# Editing a minibinder against a bacterial thioesterase-like protein

The starting design is an 85-residue minibinder that lays its strands and loops against a mostly beta-strand surface of its target, a bacterial fluoroacetyl-CoA-specific thioesterase-like domain-containing protein. The structures and binding effects described here are a prediction model's presumably sensible guesses, and none has been measured.

Target sequence: MTWLVKKEHLASAFGSGLVDVLATPVLVGFCEECARLMVEPRLKEGQKTVGISINLKHLAATPSGMHVTVKAELVKVDKRRLSFRIVVWDEKERVCEAEHERFIIDADRFEQRIKEKAKKARQASSLGFQSSR

Starting binder: LRGRTIRSARIDGVAIVDIRPLLENDDQATWNLVDARGNRYDLIVDDRDRVVVTDFSRDDDAQPRLYRAIATLDDDGRLSVRLLR

A model of the two together, with the target as the first chain:
């Protein structure tokens, strides 16, 4: 998949960087999105994947106005665990190498588990929002 | 072009046999296209209606080629793409 690098993708947009280059966390997101979309049509109805891990080397900087192209390859299937090898190019050179793992989930059951976890966190809090005072 | 339905497509006169929408957001719309020869492309249209085509190498180690392009979509959903080489 190919993305245009825009100003909102730059390290300066994440508050810690003053350099006008593609931020590493945005590149991680592109890698993950590519892998997710690659496998989605091959899943059973009601299934999705969630990211488990990513190990990424950001090898070169890319300015805004360039495109980056992400190539994801599914290299292992172990039950519900999917392993990907990912390479990224900008318009000039190879800029990223990554290994990524995703896990196949049932979307409805996963969402229900997250809702229950959120309820327990709110019940454990003895303080609501402090809007008075 | 964004938000429009593509029913058929050609890239430099070569028929596209598979059209898959991949992504649409505020920044870009992206389709994966496969031509009659098995070549794979991403068609990208940004928020300013500029068009780019990435030609995927069949070699895993090859750098994908990127082209600026001119795209026209008619009322019947027929897309014509000309690569600027």
């Amino acid at each position: 998949m190919t993305w245009l690098v825009k100003k909102e993708h730059l390290a300066s947009a994440f508050g810690s960087g003053l350099v006008d280059v593609l931020a590493t966390p945005v590149l991680v997101g592109f890698c993950e999105e590519c892998a997710r979309l690659m496998v989605e049509p091959r899943l059973k109805e009601g299934q999705k994947t969630v990211g488990i891990s990513i190990n990424l080397k950001h090898l070169a900087a890319t300015p805004s106005g360039m495109h980056v192209t992400v190539k994801a390859e599914l290299v292992k299937v172990d039950k519900r665990r999917l392993s990907f090898r990912i390479v990224v190019w900008d318009e000039k050179e190879r800029v990223c190498e990554a290994e990524h793992e995703r896990f196949i989930i049932d979307a409805d059951r996963f969402e229900q588990r997250i809702k229950e976890k959120a309820k327990k966190a709110r019940q454990a809090s003895s303080l609501g929002f402090q809007s008075s005072r | 072009l964004r938000g429009r339905t593509i029913r058929s497509a050609r890239i430099d006169g070569v028929a596209i046999v598979d059209i898959r929408p991949l992504l649409e957001n505020d920044d870009q719309a992206t389709w994966n296209l496969v031509d009659a020869r098995g070549n794979r492309y991403d068609l990208i249209v940004d928020d300013r209606d500029r068009v780019v085509v990435t030609d995927f190498s069949r070699d895993d180690d090859a750098q994908p080629r990127l082209y600026r392009a001119i795209a026209t979509l008619d009322d019947d959903g027929r897309l014509s793409v000309r690569l600027l080489r």

At one end of the interface, binder L22, L23, Q28, I44 and T54 gather around the target's N-terminal strand, M1 to L4, while binder D27 and D47 form salt bridges with target K6. In the middle, binder V52 and F56 rest against target H67, T69 and K71. At the other end, the binder loop carrying D59, D60, Q63 and P64 reaches across target K71 and W89.

Each trial edits the parent sequence, meaning the best design so far, and is compared with it.

## Trial 1: D60F

D60F is predicted to be helpful and is carried forward. The binder's aspartate sits near target E73, an unfavorable pairing of negative charges. Phenylalanine keeps the backbone hydrogen bond to target K71 and settles against K71, A72, E73, R85 and V87. Relieving the repulsion and covering this patch probably both contribute, since even long charged side chains offer nonpolar stems for a ring to lie on. Elsewhere, binder D27 loses its salt bridge to target K6.

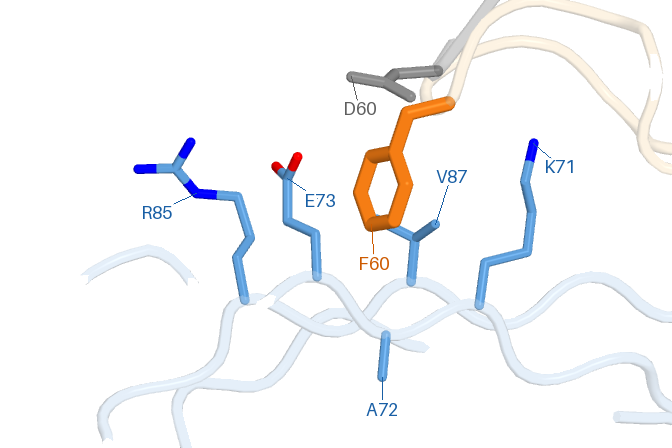
D60F, with the old side chain in gray, the new one in orange, and target K71, A72, E73, R85 and V87 in blue. The close-ups each come from a single predicted structure, whose polar contacts are dashed; the text goes by what most predictions agree on, which may be fewer bonds.

## Trial 2: T30V, I44V and Q63E

Together, T30V, I44V and Q63E are predicted to be harmless, with no real gain, so the parent sequence stays. Binder T30 only grazes target T2, whereas valine meets M1, and binder V44 still touches T2. Binder D42 also gains contacts with both target residues. In the loop, E63 stays against target W89 but loses glutamine's hydrogen bond to the E91 backbone. These gains and losses may cancel.

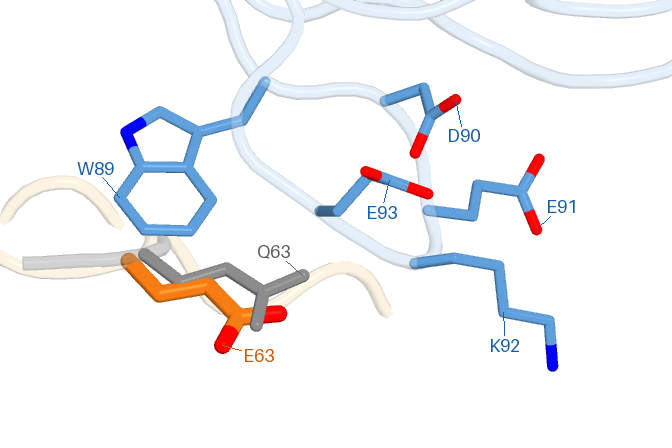
Q63E beside target W89, D90, E91, K92 and E93.

## Trial 3: D42E

The prediction for D42E is neutral, and the edit is not kept. On the binder's fourth strand, aspartate already hydrogen-bonds to the backbone of target T2. The longer glutamate also reaches the T2 side chain and M1, and binder D27 regains its salt bridge. Perhaps offsetting this, binder R20 lets go of target L37 and P41, and binder Q28 loses its bond to target L4.

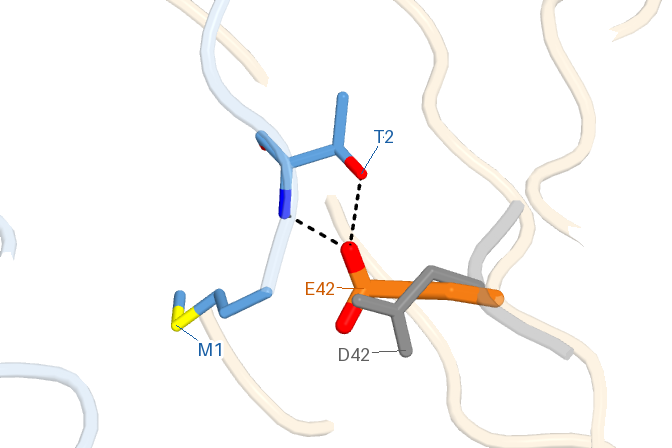
D42E with target M1 and T2.

## Trial 4: Q28R

Q28R is predicted to be harmful and is dropped. On the binder's third strand, glutamine's amide, both a donor and an acceptor, hydrogen-bonds to the backbone of target T2 and L4. Arginine keeps the T2 bond and the contact with W3 but misses L4. Binder L22 and L23 also leave target M1, and binder D27 leaves target K6, suggesting that arginine fits poorly among these particular neighbors.

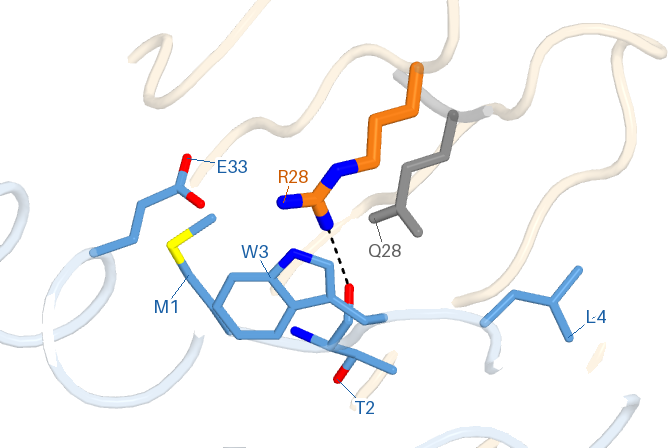
Q28R alongside target M1 to L4 and E33.

## Trial 5: D27E and Q28R

Pairing D27E with Q28R is predicted to be harmful, leaving the parent sequence unchanged. Binder E27 turns a simple contact with target K6 into a salt bridge, though it remains near the negatively charged E8. Binder R28 again misses target L4, and binder D42 loses its bond to target T2. Because binder D47 gives up its own bridge to K6, the new one may be merely a trade.

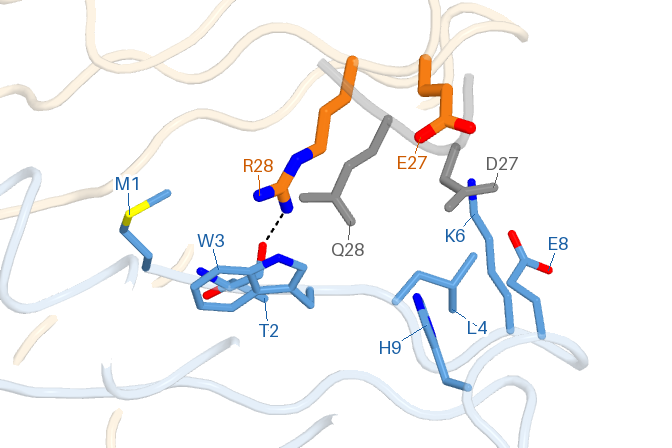
D27E and Q28R near target M1 to L4, K6 and E8.

## Trial 6: F60E

F60E comes out as harmful in the prediction, so phenylalanine stays. Glutamate preserves the backbone hydrogen bond to target K71 but gives up the ring's contacts across K71, A72, E73, R85 and V87. Binder D27 recovers its salt bridge, apparently too little to compensate for uncovering the patch.

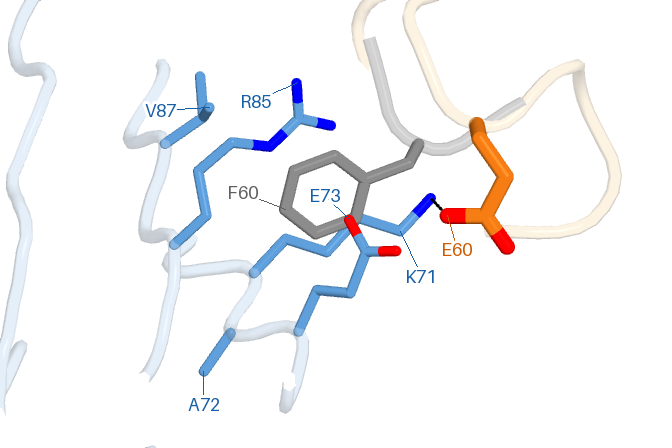
F60E facing target K71, A72, E73, R85 and V87.

## Trial 7: Q28R, T30V and D42E

The combination of Q28R, T30V and D42E is predicted to be helpful, and all three enter the parent sequence. Binder V30 and E42, on neighboring strands, both gain contact with target M1. Binder R28 and E42 hydrogen-bond to the target T2 backbone, with R28 also lying against W3. Binder R20 and L22 lose contacts.

Alone, Q28R is predicted to be harmful and D42E neutral, so context seems to matter. Closer enclosure of target M1 may make arginine a better fit, but no single edit can take the credit.

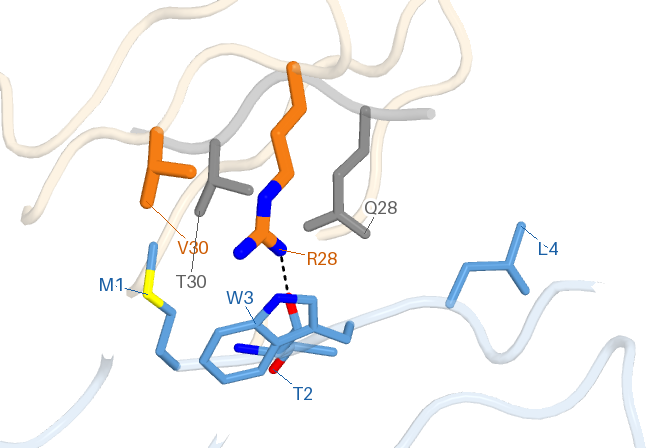
Q28R and T30V along target M1, T2, W3 and L4.

## Trial 8: R28V and T54D

R28V with T54D is predicted to be very harmful, and neither is kept. Binder V28 loses arginine's hold on target T2 and W3, plausibly because it is too short. On the binder's fifth strand, D54 loses threonine's hydrogen bond to target T2. Both edits withdraw support from the same target strand, and their effects cannot be separated here.

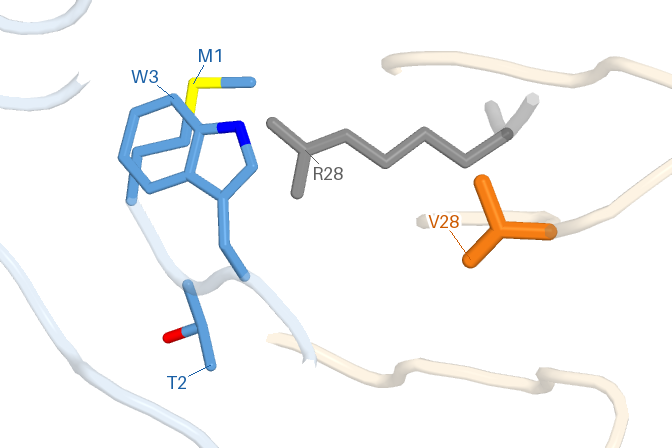
R28V with target M1, T2 and W3.

## Trial 9: L22V and I44V

L22V and I44V are jointly predicted to be helpful and join the parent sequence. On the binder's second strand, position 22 only skims target M1 and L37, before and after. On the fourth, shortening isoleucine to valine loosens the contact with target T2. The contacts do not explain this gain.

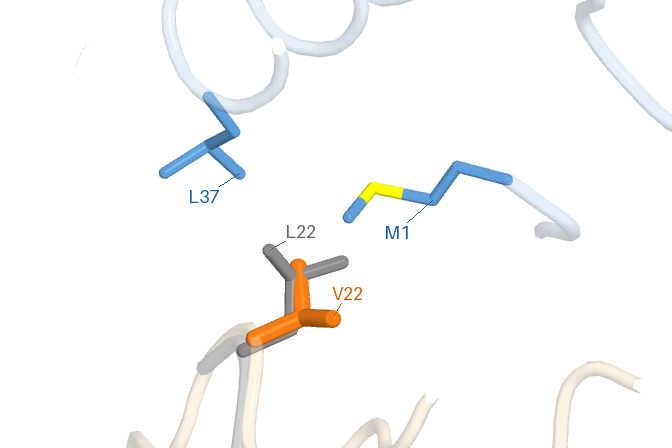
L22V near target M1 and L37.

## Trial 10: V52S

V52S is predicted to be harmful, so valine remains. From the binder's fifth strand, valine leans against target H67, while serine makes no lasting contact. A small polar group is probably a poor substitute for a nonpolar surface against the histidine, even though binder L66 now touches target E91.

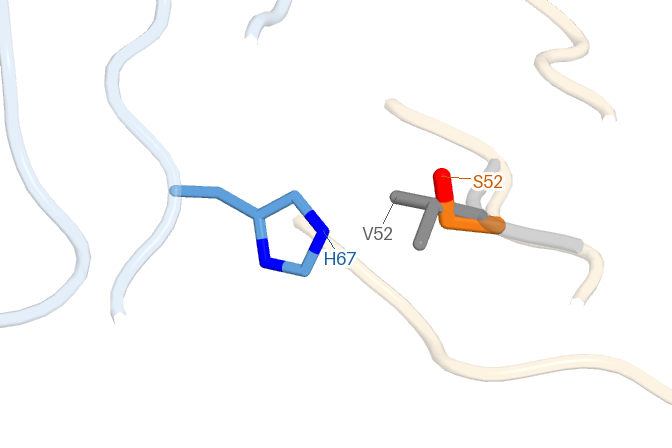
V52S beside target H67.

## Trial 11: F60L

The prediction for F60L is harmful, and the edit is set aside. Leucine touches the same target patch as phenylalanine, but the backbone hydrogen bond to target K71 disappears, as does the bond from binder Q63 to target E91. Hydrophobicity alone seems insufficient, and the flat ring may seat the whole loop better.

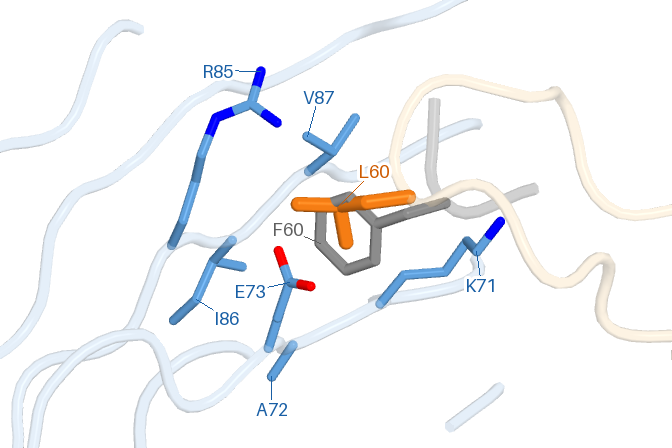
F60L among target K71 to E73 and R85 to V87.

## Trial 12: V30A and E42S

Combined, V30A and E42S are predicted to be strongly harmful and are discarded. Binder A30 scarcely reaches target M1, and binder S42 loses both the M1 contact and glutamate's hydrogen bonds to the backbone and side chain of target T2. Shortening both residues probably leaves the target's N-terminus with too little support.

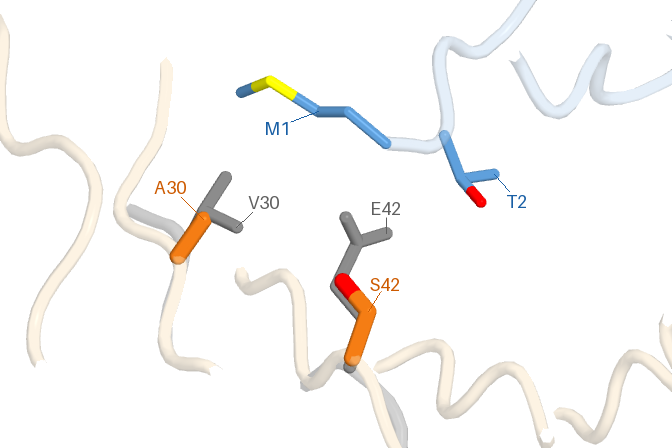
V30A and E42S next to target M1 and T2.

## Trial 13: V22A, R28Y and F56I

V22A, R28Y and F56I are predicted to be very harmful as a set, so the parent sequence stands. Binder position 22 remains peripheral. Binder Y28 keeps target W3, loses M1 and hydrogen-bonds to the backbone of L4 instead of T2. In the binder's loop, I56 loses phenylalanine's contacts with target T69 and K71. That missing ring is a plausible cause, though this trial does not isolate it.

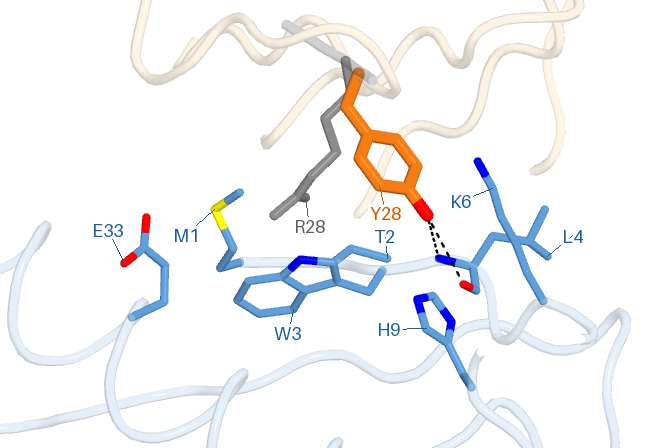
R28Y with target M1 to L4, K6, H9 and E33.

## Trial 14: Q63F

Q63F is predicted to be harmless but brings no clear gain and is not adopted. Glutamine rests on target W89 and hydrogen-bonds to the E91 backbone. Phenylalanine cannot make that bond, but it spreads over target W89, E91 and K92, while binder F60 gains contact with target I86. Broader packing may make up the difference.

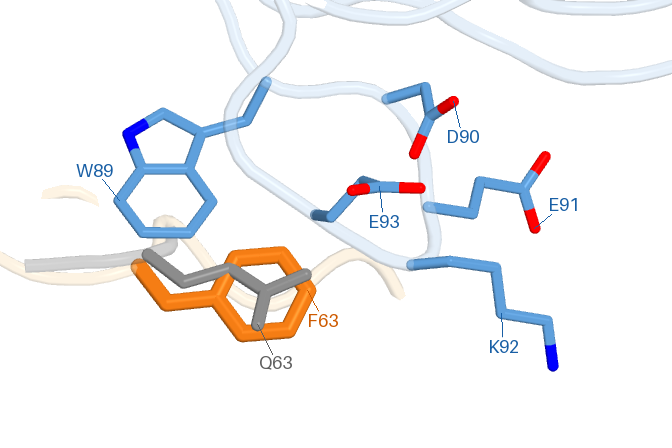
Q63F alongside target W89 to E93.

## Trial 15: V30T and F60E

A strongly harmful effect is predicted for V30T with F60E, and both are dropped. Threonine resembles valine in shape but is more polar, and it loses target M1. Binder E60 abandons the ring's patch and the backbone bond to target K71, and puts a negative charge near E73. Binder F56, D59 and A62 also lose their contacts with target K71. New bonds to target D90 and R94 suggest that the loop shifts.

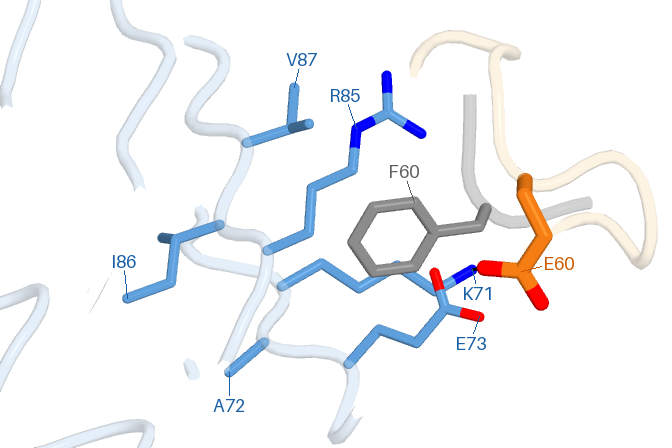
F60E near target K71 to E73 and R85 to V87.

## Trial 16: Q63L

Q63L is predicted to be harmful, so glutamine stays. Leucine keeps target W89 but loses the bond to the E91 backbone without gaining phenylalanine's wider contacts. This is at most a partial explanation, because Q63E has the same contact pattern within the neutral combination of trial 2.

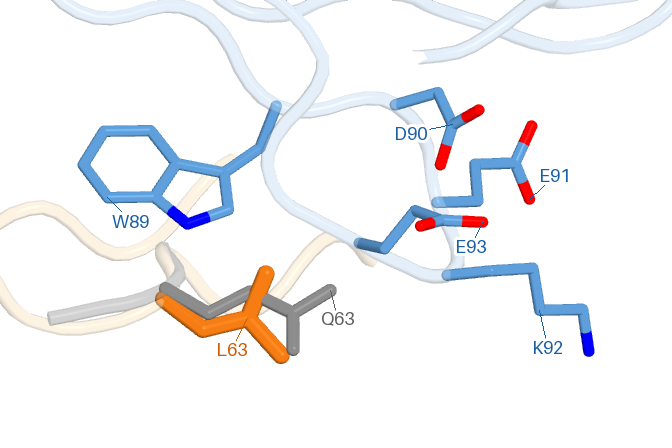
Q63L beside target W89 to E93.

## Trial 17: R28I and V30Y

Together, R28I and V30Y are predicted to be very harmful, and neither is retained. Binder I28 loses arginine's contacts with target M1, T2 and W3. Binder Y30 still touches M1, but binder E42 comes away from target M1 and T2, and binder E24 approaches the like-charged target E33. With binder D46 newly meeting target L4 and H67, the binder appears to sit differently, perhaps because of isoleucine's shorter reach, tyrosine's bulk or both.

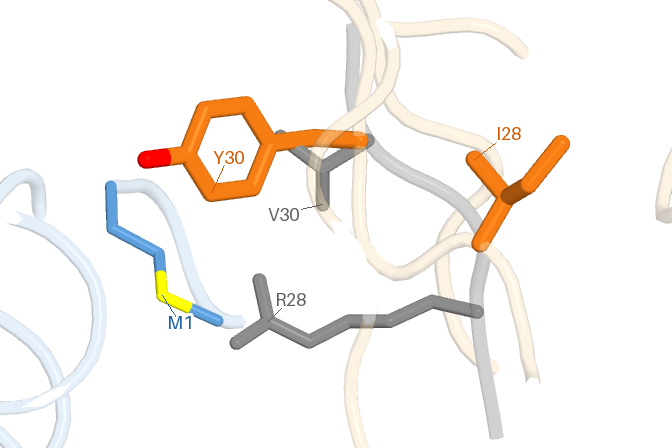
R28I and V30Y near target M1, with the old binder overlaid on the new pose.

## The final design

The best design is the parent sequence from trial 9, carrying L22V, Q28R, T30V, D42E, I44V and D60F. It is predicted to be far better than the start, and its interface is modelled with confidence.

Final binder: LRGRTIRSARIDGVAIVDIRPVLENDDRAVWNLVDARGNRYELVVDDRDRVVVTDFSRDFDAQPRLYRAIATLDDDGRLSVRLLR

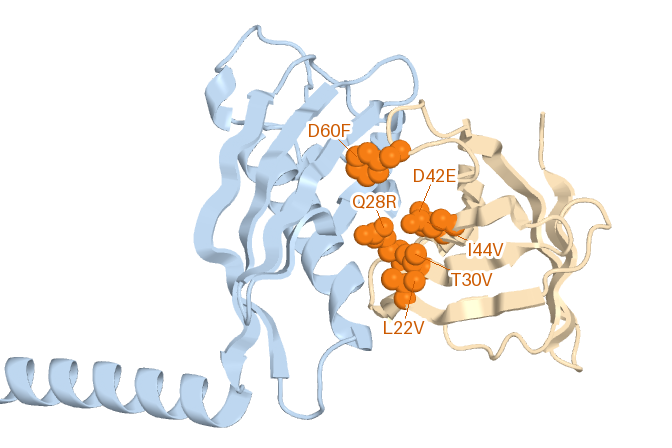
The final complex, with the target in pale blue, the binder in pale orange and the side chains that differ from the start as orange spheres.

## What this target wants from a binder

The predictions favor a hold on both ends of the site. Around target M1, T2 and W3, they favor binder R28, V30 and E42 as a set: a compact nonpolar residue against the methionine and long polar side chains that reach the T2 backbone. Binder T54 adds a hydrogen bond to target T2, and binder D47 pairs with target K6. Valines at binder positions 22 and 44 are favored together, for unclear reasons.

At the other end, phenylalanine is the best residue tried at binder position 60, covering the target patch around K71, E73, R85 and V87 while the loop's backbone bonds to K71. Binder position 63 accepts hydrogen-bonding glutamine or broadly packing phenylalanine beside target W89. Between the ends, the predictions favor nonpolar V52 against target H67 and, less certainly, aromatic F56 against target T69 and K71.

The changes they disfavor are an acid or leucine at binder position 60, serine at 52, leucine at 63, and arginine at 28 without its accompanying edits. Combinations that strip away contacts with the target's N-terminal strand are among the most harmful predicted.